Side-chain requirements of a minibinder against a YadA-like domain protein from Acinetobacter johnsonii

The surface covered by this binder, on a YadA-like domain protein from Acinetobacter johnsonii, consists mainly of β-strands bearing aromatic and aliphatic side chains, with a few charged residues nearby. The 64-residue minibinder lays two helices across it. All structures and binding effects described here are computed, and none has been measured.

Target sequence: MGNTGMTGATGFSAYDVAVGNGFDGSITQWLASLKGTNGTNGISKEVMDAADTYILNEAKTYVNQVGQQALNQANAYTDSRVNALNRDMRELEDRTYAAVASSIAIASLPQPTDAGYNMFSAGVGTWEGEQGYAFGLSGVTESNKYVYKVAVTTNSEGDFGAGAAIGWQWK

Starting binder sequence: DRILNTKAAIGVFELILAILADLAENSSSEEDREGAREMMPFVTGLKEYAQRALRKQEEKARNQ

Folding the sequences together gives this model.
């Protein structure tokens, strides 16, 4: 407690605490209870109870203020972390949709059907507002036994992917 | 891993360029040789675009 005197501009604050905690006398009766009897040290049970109640109420106020400050700080930290996670989740979502668009673009690439041919191809795809672009080289060997395809994709999110495949075919 | 994917794409562009170069030199068809020669600058441009993207990705990774 920074103020031990129970005094100041509102010189009756200790009395007000006593009344708030069950003293039902006048201020004069309260002041008389502070004096004590001749030969005793003048602190009545009523004064000590009022002082204890005052200190408890001041401690409760302090604890509540510190608790609220700690809660506000924890909530602000939590909100900051949640907002960062939400931005990261939206970025992941967009990049995932762009990856699907890229896969559609690769899946759309044609390949030659006749032996000995090679084909450069380009494709596009779209998925959930994202765009995919694919570029590939494919071919069938002169023997008609092997088919190959290699491809690269990029997308509206600036990610890249690549694929390759070989096939063996027979009659 | 974004950086690994971009490296893989650059590698595939290099493979495509190698195949086109072989076609430009060794195909028995003049049309095929000319088509390969015309396509190589386009694929080179795509590779260079991917290389620029890789440098940006690597710079971003160093700054985190």
């Amino acid at each position: 407690m920074g103020n031990t005197g129970m005094t100041g501009a509102t010189g009756f604050s200790a009395y007000d605490v006593a009344v708030g905690n069950g003293f039902d006398g006048s201020i004069t009766q309260w002041l008389a209870s502070l004096k004590g009897t001749n030969g005793t040290n003048g602190i009545s049970k009523e004064v000590m109870d009022a002082a204890d109640t005052y200190i408890l109420n001041e401690a409760k106020t302090y604890v509540n203020q510190v608790g609220q400050q700690a809660l506000n700080q924890a909530n602000a930290y939590t909100d900051s972390r949640v907002n960062a996670l939400n931005r990261d989740m939206r970025e992941l979502e967009d990049r995932t949709y762009a990856a699907v668009a890229s896969s559609i673009a690769i899946a759309s690439l044609p390949q030659p059907t006749d032996a000995g041919y090679n084909m450069f191809s380009a494709g596009v795809g779209t998925w959930e507002g994202e765009q995919g672009y694919a570029f590939g080289l494919s071919g069938v060997t002169e023997s008609n036994k092997y088919v190959y395809k290699v491809a690269v994709t990029t997308n509206s999110e600036g990610d890249f992917g690549a694929g390759a495949a070989i096939g063996w075919q027979w009659k | 891993d974004r950086i690994l994917n971009t490296k893989a794409a650059i590698g595939v562009f290099e493979l495509i360029l190698a195949i086109l170069a072989d076609l430009a030199e060794n195909s028995s068809s003049e049309e095929d040789r000319e088509g390969a020669r015309e396509m190589m600058p386009f694929v080179t441009g795509l590779k260079e675009y991917a290389q620029r993207a890789l440098r940006k990705q690597e710079e971003k990774a160093r700054n985190q």

In the starting model, the first helix contacts target Leu137, Val150, Val152 and Phe160, while the second lies against target Phe120, Phe135 and Phe160. Each variant is made from and compared with the current lead, the best design up to that point.

1. If T6I and G35I are made, binding to the target is likely to be poorer. In the starting design, Thr6 of the first helix rests on target Phe160, while Gly35 of the second has no persistent partner. The variant cannot be placed reliably on the target, so its contacts cannot show which mutation is responsible.

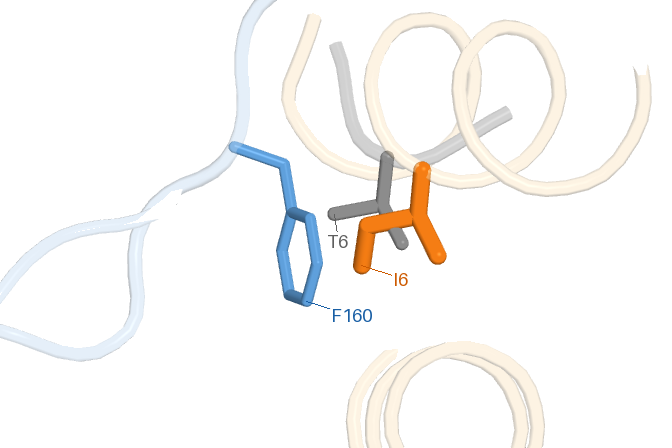
T6I beside target Phe160, with the old side chain in gray, the new one in orange and the target in blue. These views use one predicted model apiece and draw its polar contacts as dashes; the text goes by what most predictions agree on, which may be fewer bonds.

2. The M39V and Y49M variant is likely to bind the target less avidly than the current lead. Binder Met39 and Tyr49 originally meet target Phe120 and Phe160, respectively. Reduced packing against either ring could explain the decline, but the model gives no dependable bound arrangement with which to check this.

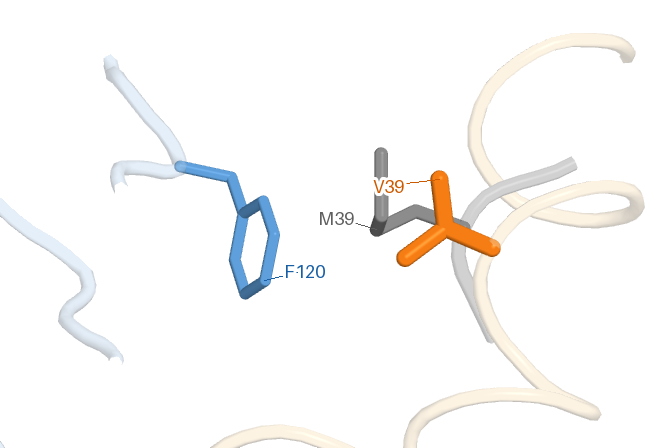
M39V shown with target Phe120.

3. Under D32N, the predicted affinity of the binder moves sharply upward. Asp32, in the second helix, has no stable target contact, whereas Asn32 forms a hydrogen bond to the backbone of target Gly116. The amide removes a negative charge and can donate a hydrogen bond, either of which may suit an approach to the backbone. Elsewhere, binder Leu20 gains contact with target Leu137, and binder Val12 loses target Val150. This variant becomes the current lead.

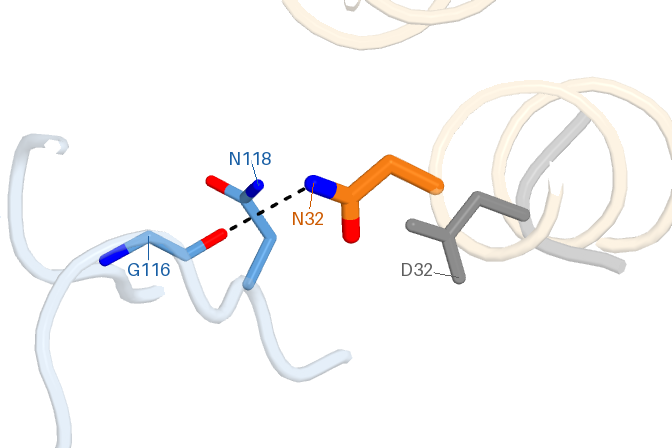
D32N shown with target Gly116 and Asn118.

4. F13V and N32Y together likely give a poorer binder than the current lead. Val13, in the first helix, retains the contact of Phe13 with target Val152. Tyr32, however, gives up the hydrogen bond to target Gly116 and only grazes target Tyr117, and binder Leu20 leaves target Leu137. The lost bond is a plausible cause, although the smaller side chain at position 13 may contribute.

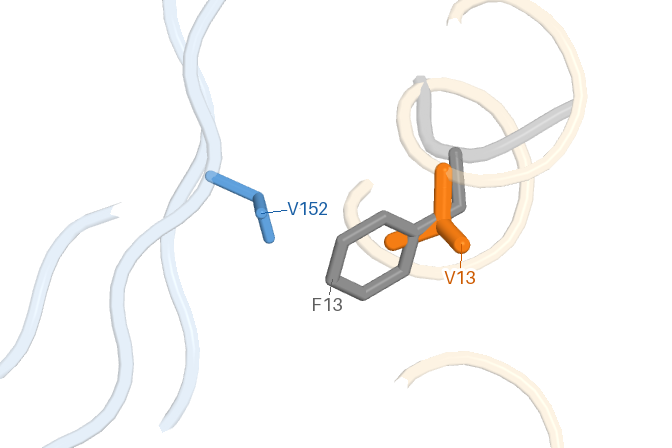
F13V shown with target Val152.

5. Following I16W, predicted binding is reduced. Ile16, in the first helix, sits against target Leu137 and Val150, and tryptophan extends this reach to Phe120, Phe135 and Gly136. At the same time, binder Ile19 and Leu20 lose target Leu137, and binder Val12 loses target Ala162. The bulky indole appears to gain its contacts at the expense of its neighbors, a cost that a new hydrogen bond from binder Asn5 to the backbone of target Phe160 does not seem to repay.

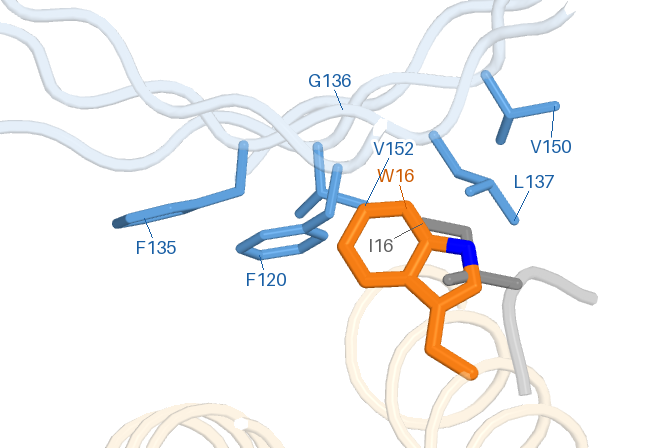
I16W among target Phe120, Phe135, Gly136, Leu137, Val150 and Val152.

6. If M39T and F42I are made, binding is likely to be better. Both second-helix positions stay in contact with target Phe120, although Ile42 no longer reaches target Phe135 as Phe42 does. Smaller, β-branched side chains may fit more comfortably around the Phe120 ring, but neither mutation can be credited alone. Both are carried forward with D32N in the current lead.

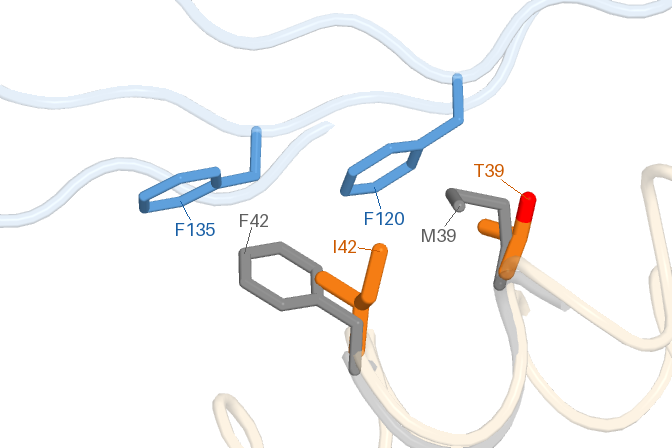
M39T and F42I shown with target Phe120 and Phe135.

7. The N32Q and E38R variant is likely to bind about as well as the current lead, which is retained. Binder Gln32 preserves the hydrogen bond to the backbone of target Gly116, suggesting that the amide matters more than the length of the side chain. Position 38, in the second helix, makes no lasting contact with either charge.

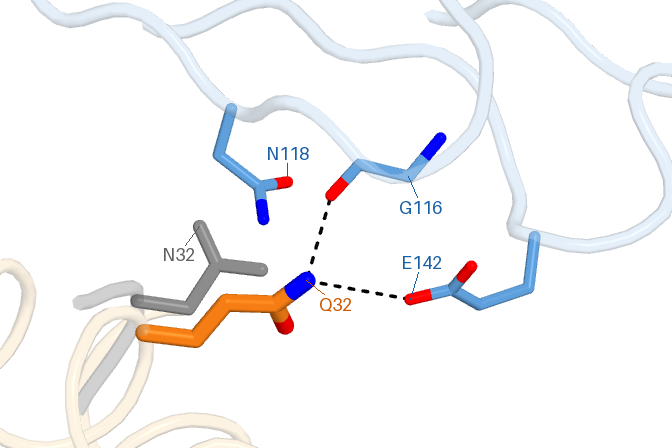
N32Q shown with target Gly116, Asn118 and Glu142.

8. Under F13Q and L46A, the computed affinity moves downward. Binder Gln13 keeps target Val152 and adds Phe135, Ala46 still touches Phe135 as Leu46 does, and binder Val43 also reaches that ring. The pattern of contacts therefore does not explain the loss. A polar amide and a lone methyl group probably bury this nonpolar surface less effectively than the residues they replace.

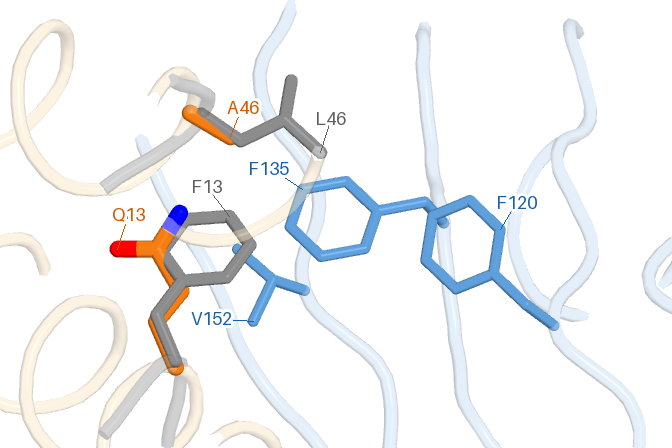
F13Q and L46A shown with target Phe120, Phe135 and Val152.

9. L46F likely makes a far poorer binder than the current lead. Leu46, in the second helix, lies against target Phe135. Phe46 touches both Phe135 and Phe120, and binder Val12 regains target Val150. These added contacts offer no direct explanation, although a rigid ring may be hard to accommodate beside the two target aromatics.

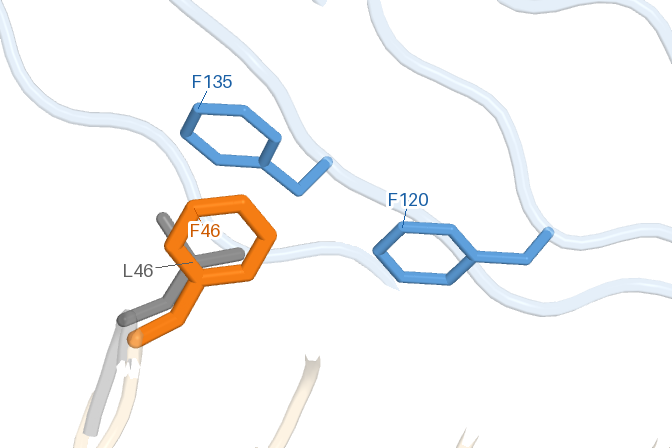
L46F shown with target Phe120 and Phe135.

10. Following E38L, modelled binding is essentially unaltered, and the mutation is not kept. Neither glutamate nor leucine at this binder position engages the target consistently. Together with the arginine in variant 7, this suggests that charge and hydrophobicity matter little here.

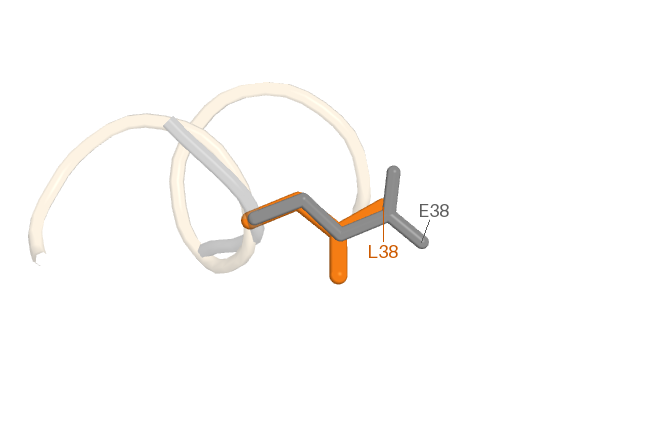
E38L, with no target residue close enough to be drawn.

11. If L15R is made, binding is likely to be poorer. In the current lead, Leu15 of the first helix leans on target Val150, whereas Arg15 finds no steady partner. A charged group is costly to bury against valine, so the arginine presumably favors solvent and forfeits the hydrophobic contact.

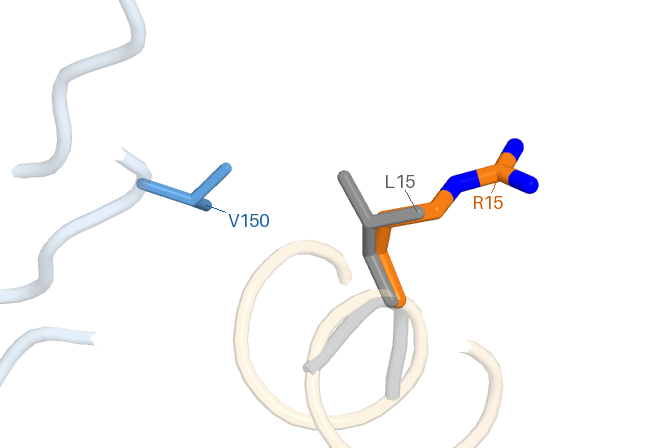
L15R shown with target Val150.

12. The T39W variant is likely to bind far less avidly than the current lead. Trp39 still meets target Phe120, but in the first helix Val12, Ile16 and Leu20 lose target Ala162, Val150 and Leu137, respectively. Binder Arg2 and Ala9 gain packing against target Arg95 and Val152. This redistribution suggests that a large residue on the second helix shifts the whole binder and loosens the fit of the first.

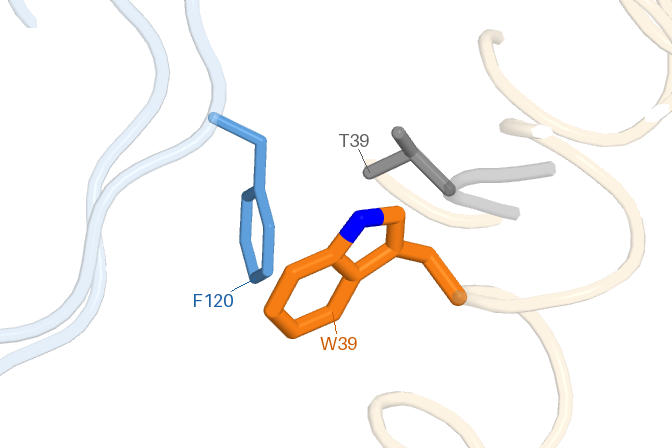
T39W shown with target Phe120.

13. Under I16M and E38R, the expected affinity does not move appreciably, and the current lead stands. Binder Met16 keeps target Leu137 and Val150 and adds Gly136 and Ala151, while binder Ala9 gains target Val152. Position 38 remains without a stable contact. Unlike tryptophan, flexible methionine seems to fit at position 16 without displacing its neighbors.

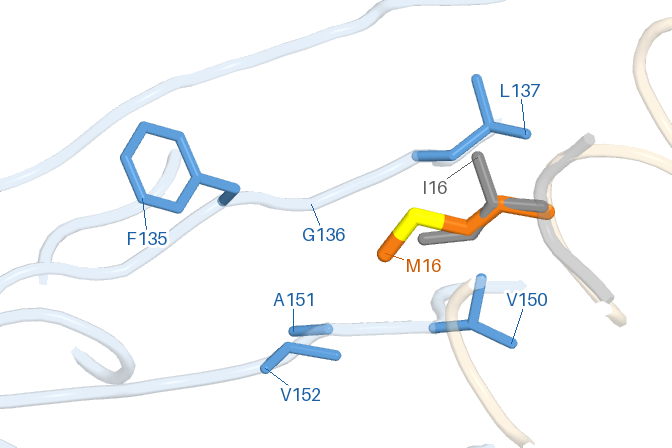
I16M among target Phe135, Gly136, Leu137, Val150, Ala151 and Val152.

14. I19A likely yields a poorer binder than the current lead. Ile19, in the first helix, is seated against target Leu137, which alanine only just reaches. The simplest inference is that this position needs a nonpolar side chain long enough to span the gap.

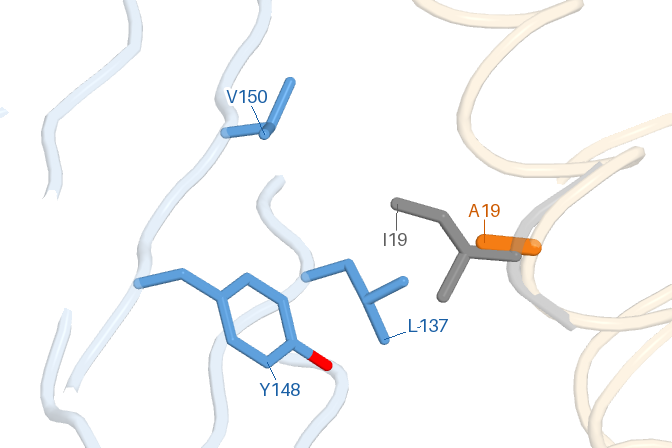
I19A shown with target Leu137, Tyr148 and Val150.

15. Following A9T and F13Y, predicted binding is greatly reduced. Binder Thr9 keeps the contact of Ala9 with target Phe160 and adds Val152, while Tyr13 stays on Val152. No contact is lost, so the cause is uncertain. Each mutation brings a hydroxyl group and extra bulk to a nonpolar patch, where either may be unfavorable.

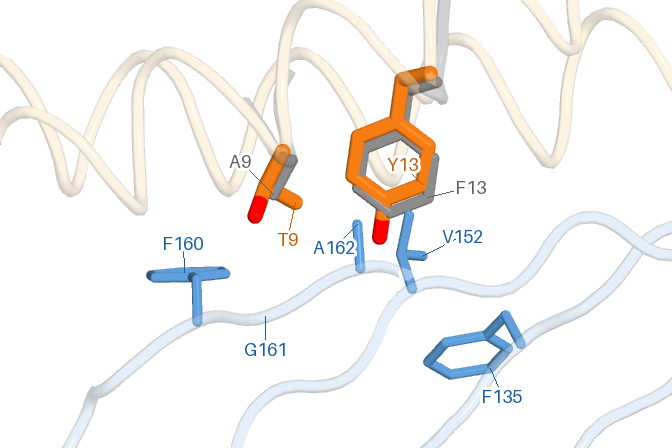
A9T and F13Y shown with target Phe135, Val152, Phe160, Gly161 and Ala162.

16. If N5I and T39W are made, binding is likely to be much poorer. In the current lead, Asn5 of the first helix only brushes target Phe160, and Thr39 rests on target Phe120. No trustworthy complex emerges for the variant. T39W alone is strongly unfavorable in variant 12 and could account for this result, leaving the effect of N5I unresolved.

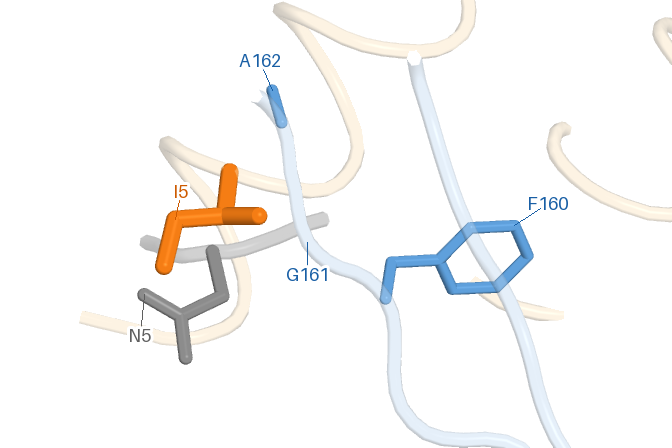
N5I shown with target Phe160, Gly161 and Ala162.

The best design overall is variant 6, carrying D32N, M39T and F42I. It is predicted to bind far better than the starting design, and its interface is modelled with confidence.

Final binder sequence: DRILNTKAAIGVFELILAILADLAENSSSEENREGARETMPIVTGLKEYAQRALRKQEEKARNQ

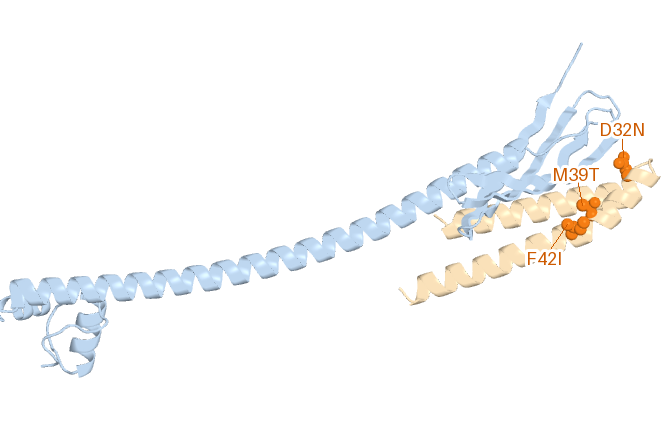
The final complex, with the target in pale blue, the binder in pale orange and the side chains that differ from the start as orange spheres.

The predictions favor a largely nonpolar binding face supported by a few polar contacts. On the first helix, Leu15, Ile16, Ile19 and Leu20 supply medium-sized aliphatic groups to the patch formed by target Leu137 and Val150, while Val12 and Phe13 cover Val152 and Arg2 forms a salt bridge with target Asp159. Binder Thr6, Ala9, Tyr49, Ala50 and Ala53 surround target Phe160. On the second helix, the models prefer an amide at position 32 for the backbone of target Gly116, the compact pair Thr39 and Ile42 against Phe120, and leucine at position 46 against Phe135. Position 38 tolerates varied chemistry.

The predictions disfavor tryptophan at binder positions 16 and 39, phenylalanine at 46, arginine at 15 and truncation at 19. They also support keeping Phe13, although its replacements all come paired with another mutation. On this surface, they favor side chains that preserve the packing of both helices over larger ones that merely touch more of the target.